Nanobody mutations against a Rieske domain-containing protein

How does a binder hold on to a surface that is built largely from loops and mixes acidic, basic and aromatic side chains? Charged groups give up water reluctantly and need suitable partners when they are buried, while the hydrocarbon next to them is best covered by more hydrocarbon. That is the problem at this site on a Rieske domain-containing protein from Pelagophyceae, and our binder is a nanobody. Every structure and binding effect we discuss is a computed prediction, and none has been measured.

The target, which may be one domain of a longer protein: MIFLGLTLLLAKGSSALAARSDIPRRSCAAAAAFVATKAQGATVQATDRKGAPVVASQWESAHNNGRTDLVAGLDGEPYILLTDDTGKLTEYALRAECTHLGCLVGPWDSARNRFVCPCHGSEYDRTGKVLRGPAPQSLKLAKVEVDDNDFVSLSTWIEPDFRV

The starting nanobody: QVQLQESGGGLVQAGGSLRLSCAASGSISGALKKGWYRQAPGKQRELVAAIRIFGTTEYANSVKGRFTISRDNAANTVYLQMNSLKPEDTAVYYCNVYTLYRGRSGQEYWGQGTQVTVSS

Residues are numbered sequentially along each chain, without an antibody numbering scheme. In the starting model, L32 in the nanobody's CDR1 loop rests on the target's Y92, W157 and F162. From CDR2, F54 lies across the target's L82, D84, T90, R126 and T127, while CDR3 runs past the target's E91, K143 and V146. Each mutant is made from the running best, initially this starting design, and is compared with it.

Mutant 1. Changing L to H at position 100, in CDR3, is predicted to be severely damaging. The original leucine sits against the target's E91, K143, W157 and E159, and its backbone hydrogen-bonds to E91. With histidine, the model cannot place the nanobody reliably, so we have no new contacts to read. One inference is that a flat, polar ring substitutes poorly for a branched hydrocarbon between a tryptophan and the stems of charged side chains. We keep the starting design.

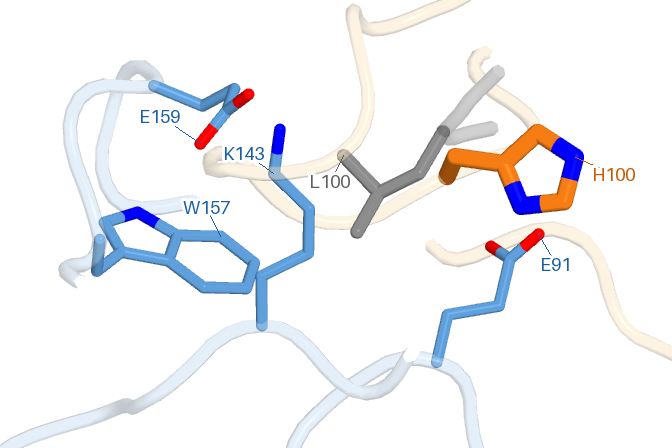
L to H at position 100, overlaid on the earlier design's pose, with the old side chain in gray, the new one in orange and the target's E91, K143, W157 and E159 in blue. Dashes in these pictures mark polar contacts in a single prediction; the description keeps to bonds found in a majority of the models.

Mutant 2. In CDR2, R to L at position 52 is predicted to be advantageous. The arginine donates a hydrogen bond to the backbone of the target's R163, but it also holds a positive charge close to the target's K129. Leucine gives up that bond and settles against the target's F162. Removing the repulsion and covering an aromatic ring probably outweigh the lost bond, though this one substitution cannot separate the two effects. This mutant becomes the running best.

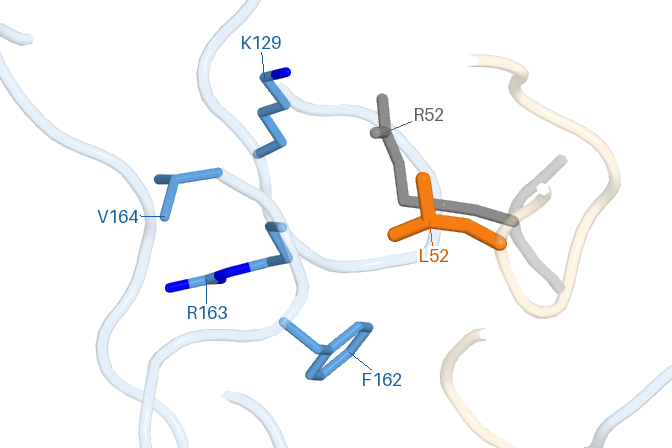
R to L at position 52, with the target's K129, F162, R163 and V164.

Mutant 3. T to M at position 99, in CDR3, is also predicted to be advantageous. Threonine hydrogen-bonds to the target's E91, whereas methionine makes no lasting contact with the target. Elsewhere, the binder's K33 gains contact with F162 and its L52 with T127 and R163, while its L32 leaves W157 and its F54 leaves D85 and T127. The benefit may come from this resettling of the loops, since methionine's own contacts cannot explain it. M99 joins L52 in the running best.

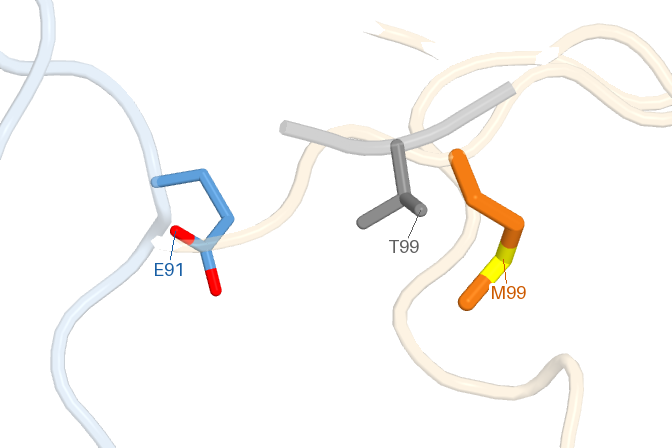
T to M at position 99, with the target's E91.

Mutant 4. For R to E at position 102, in CDR3, the prediction is heavily damaging. In the running best, this arginine forms a salt bridge with the target's E91, hydrogen-bonds to the backbone of L89, and lies along V144, E145 and V146. Glutamate still touches V146, and backbone-mediated hydrogen bonds link it to V146 and E91, but the salt bridge is gone and its negative charge sits near E145. The binder's L52 also loses T127, and its Y101 loses a backbone bond to K143. The likely lesson is that an acid is a poor fit between two target glutamates. R102 stays.

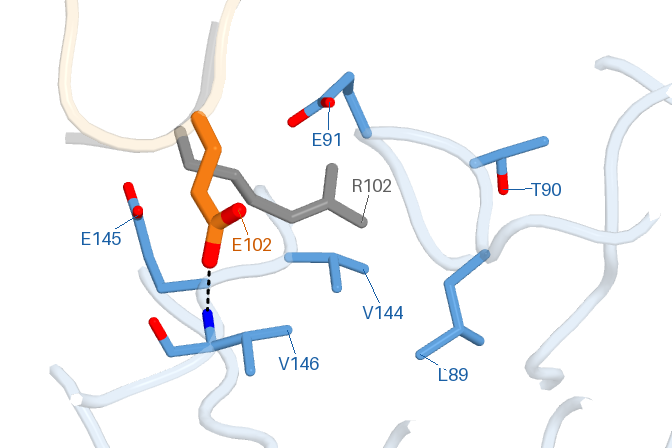
R to E at position 102, with the target's L89, T90, E91, V144, E145 and V146.

Mutant 5. Y to F at position 101, in CDR3, is predicted to be tolerated, with essentially no change. Both residues hydrogen-bond to the target's K143 through their own backbone. The mutation removes only the ring hydroxyl, which takes no part in that bond and appears dispensable. With nothing gained, the running best keeps Y101.

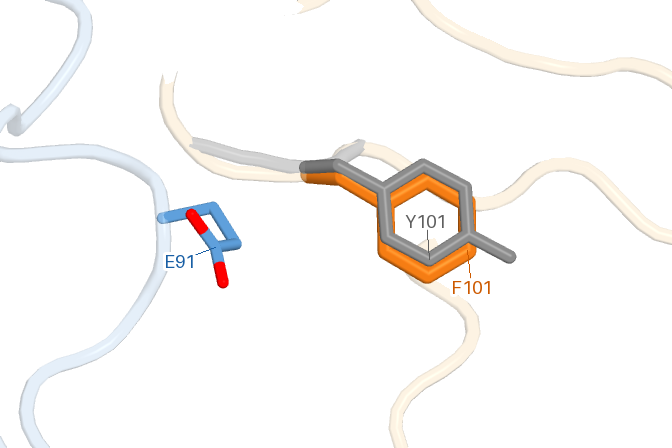
Y to F at position 101, with the target's E91.

Mutant 6. Moving to CDR1, K to I at position 33 is predicted to be damaging. Lysine lays its long chain against the target's F162 and hydrogen-bonds to the backbone of V164. Isoleucine, shorter and without the amine, only grazes F162. The binder's E58 gains contact with V164 and its framework R71 forms a salt bridge with D85, but its L52 loses T127 and its T56 loses a hydrogen bond to D125. Lysine seems to offer both reach and a polar tip, which a more hydrophobic residue does not replace. We retain K33.

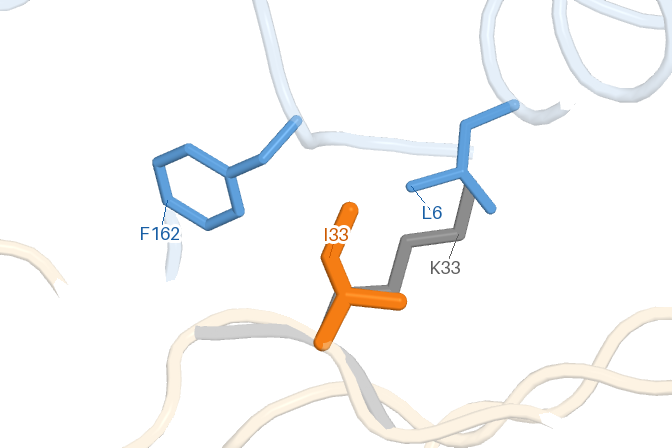
K to I at position 33, with the old binder overlaid on the new pose and the target's L6 and F162 drawn.

Mutant 7. L to F at position 100 is predicted to be strongly damaging. Phenylalanine touches the same target residues as leucine, namely E91, K143, W157 and E159, so its own contacts do not explain the result. The losses are nearby, where the binder's Y98 no longer hydrogen-bonds to E159 and its Y101 no longer bonds to K143. The larger, rigid ring may push the surrounding loop out of position, which would mean that hydrophobicity alone is not enough. The running best is unchanged.

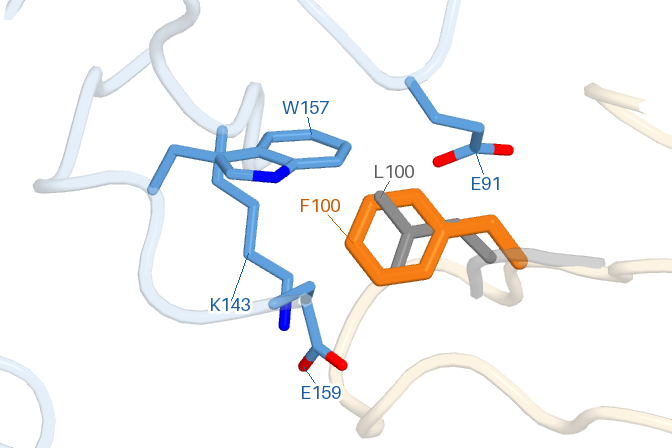
L to F at position 100, with the target's E91, K143, W157 and E159.

Mutant 8. With L to W at position 100, the predicted effect is severely damaging. Leucine's fit among the target's E91, K143, W157 and E159 gives way to a complex with no dependable arrangement. We cannot point to a particular clash, but the outcome agrees with histidine and phenylalanine in suggesting that this space does not suit a ring. Leucine remains.

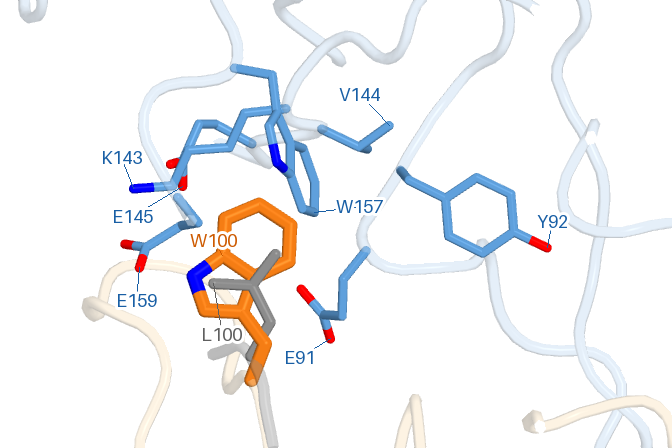
L to W at position 100, with target residues including E91, Y92, K143, W157 and E159.

Mutant 9. In CDR2, F to E at position 54 is predicted to be very damaging. In the running best, the phenyl ring covers the target's L82, D84, T90 and R126. Glutamate keeps R126 but leaves the others, lying instead against T127 and D125, where it meets a like charge. A nearby arginine might look inviting for an acid, yet no salt bridge appears. Lost nonpolar coverage and repulsion from D125 probably both contribute, and we keep F54.

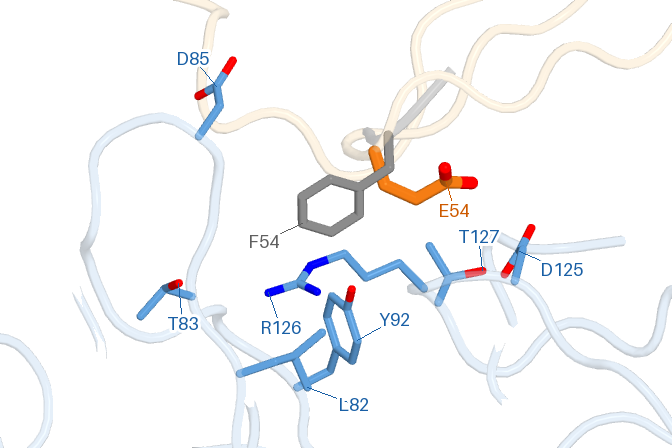
F to E at position 54, with target residues including L82, D85, D125, R126 and T127.

Mutant 10. R to K at position 104, in CDR3, is predicted to be tolerated, leaving the design about level with the running best. Arginine hydrogen-bonds through its backbone to the target's K143, and lysine does the same. Both are long, flexible and positive, so the guanidinium group itself appears unnecessary. The mutation is not carried forward.

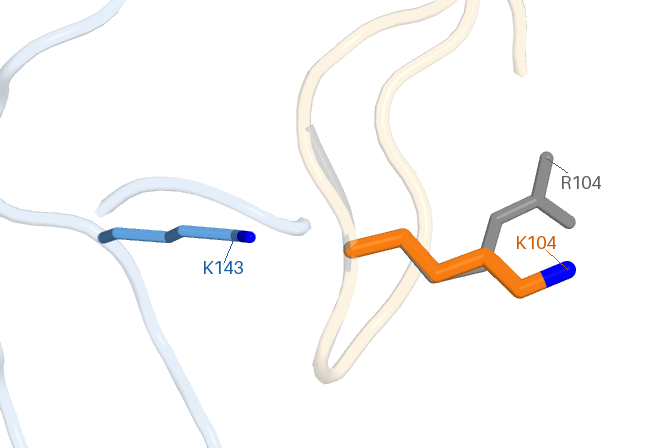
R to K at position 104, with the target's K143.

Mutant 11. The mutation of L to N at position 100 is predicted to be badly damaging. Asparagine touches the target's E91 and makes a backbone hydrogen bond to it, but loses leucine's contacts with K143, W157 and E159. Although the binder's L32 regains W157, its Y98 loses the bond to E159 and its R102 loses both packing and the salt bridge with E91. Asparagine is close to leucine in shape, so polarity is the probable fault here. Taken with the ring substitutions, this suggests that the position needs both the right shape and a nonpolar surface. L100 stays.

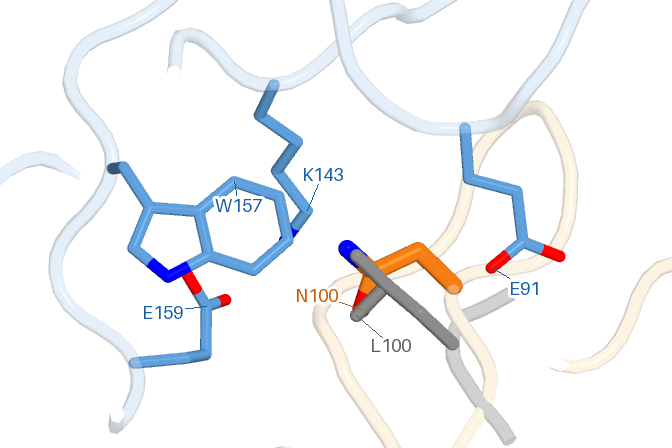
L to N at position 100, with the target's E91, K143, W157 and E159.

Mutant 12. R to D at position 104 is predicted to be highly damaging. Arginine's contact is a backbone hydrogen bond to the target's K143, which aspartate could in principle keep, yet no trustworthy binding pose emerges. The contacts leave this unexplained. A short, negative side chain may be unwelcome near the target's E159, or it may alter the shape of CDR3. The running best keeps R104.

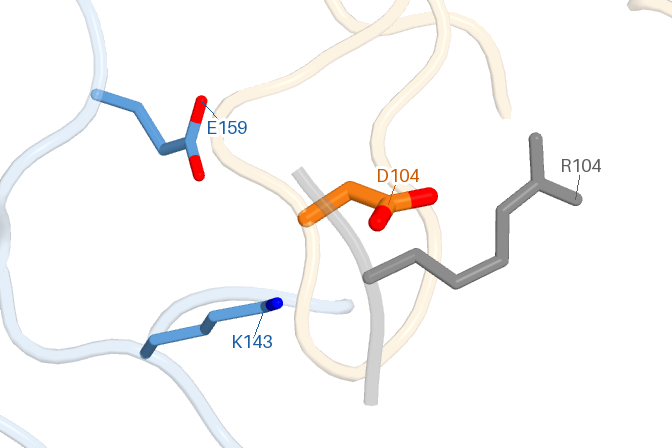
R to D at position 104, overlaid on the earlier design's pose, with the target's K143 and E159.

Mutant 13. For R to W at position 104, the predicted outcome is again severely damaging. The pose is too uncertain to say what replaces the backbone bond to the target's K143. Tryptophan is uncharged, so repulsion cannot account for every loss at this position. What arginine and lysine share, and aspartate and tryptophan lack, is a flexible, positive side chain, and we can infer that this matters even without a direct side-chain contact. R104 is retained.

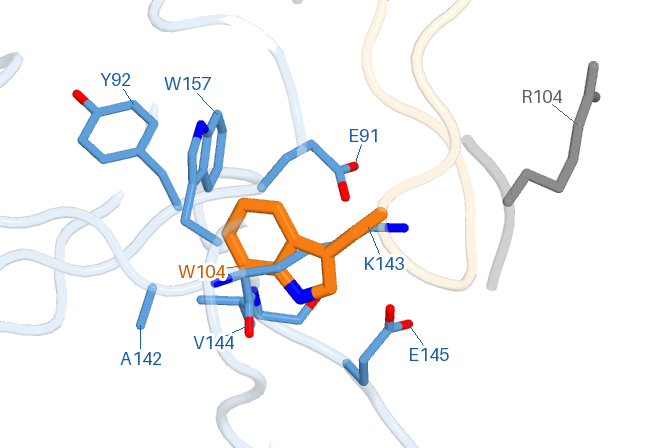
R to W at position 104, overlaid on the earlier design's pose, with target residues including E91, K143, E145 and W157.

Mutant 14. In CDR1, L to T at position 32 is predicted to be strongly damaging. Leucine bridges the target's Y92 and F162, while threonine reaches only F162. The binder's L100 also loses its contact with K143. The shorter, more polar side chain presumably leaves this aromatic patch underfilled, and may loosen CDR3 as well. We keep L32.

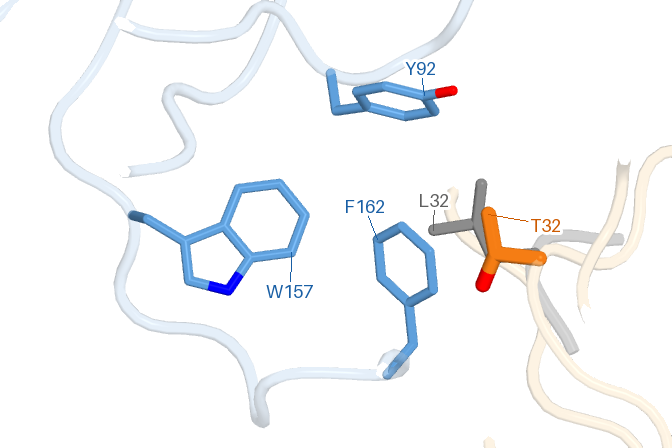
L to T at position 32, with the target's Y92, W157 and F162.

Mutant 15. G to A at position 106, in CDR3, is predicted to be advantageous. Alanine preserves glycine's backbone hydrogen bond to the target's E159 and adds a methyl group that rests against the same residue. The binder's Y98 trades its bond with E159 for one to the backbone of P160, and also leans on that proline. The hydrogen bonds from the binder's K33 to V164 and from its Y101 to K143 are lost. The added packing, and perhaps a stiffer loop, seem to more than repay these losses. This mutant becomes the running best.

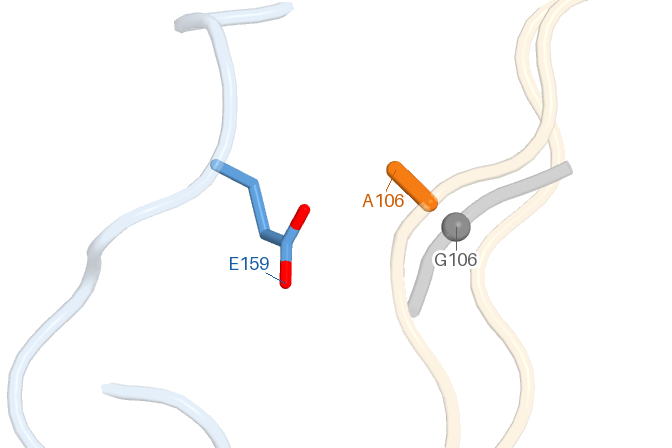
G to A at position 106, with the target's E159.

The best design overall therefore carries R to L at position 52, T to M at position 99 and G to A at position 106. It is predicted to be far better than the start, and its interface is modelled with confidence.

The final nanobody: QVQLQESGGGLVQAGGSLRLSCAASGSISGALKKGWYRQAPGKQRELVAAILIFGTTEYANSVKGRFTISRDNAANTVYLQMNSLKPEDTAVYYCNVYMLYRGRSAQEYWGQGTQVTVSS

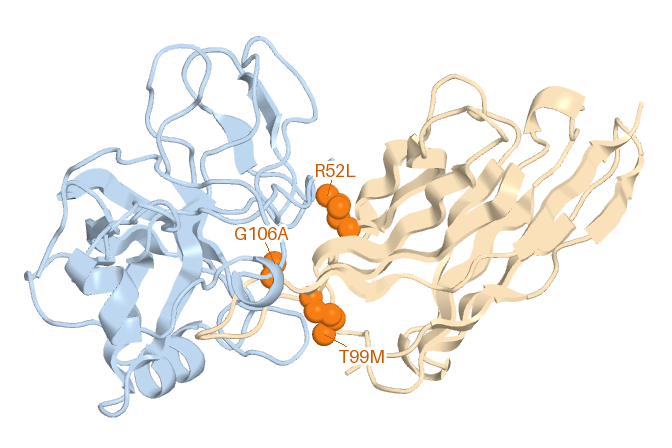
The whole final complex, with the target in pale blue, the binder in pale orange and the side chains that differ from the start as orange spheres.

So what does this target want from a binder? The predictions favor nonpolar coverage centred on its F162, which the binder's L32, K33, L52 and Y98 all touch. They favor a leucine at position 32 that also reaches the target's Y92, lysine's length at 33, and an uncharged leucine at 52 beside the target's K129. That lysine is met in the final model by a salt bridge from the binder's E58. At position 54 they favor an aromatic ring over the target's D84, T90 and R126.

In CDR3, the predictions favor leucine at position 100, against the target's E91, K143 and W157, ahead of every alternative tried. They favor arginine at 102 alongside E91, although the final model shows packing and hydrogen bonds to the target's backbone in place of the earlier salt bridge. Position 104 takes arginine or lysine, 101 takes tyrosine or phenylalanine, and 106 benefits from a methyl group against the target's E159. Methionine is preferred to threonine at 99, apparently for indirect reasons. The things to avoid, by these predictions, are acids at 54, 102 and 104, a positive charge at 52, rings or polar groups at 100, tryptophan at 104, and shorter side chains at 32 and 33.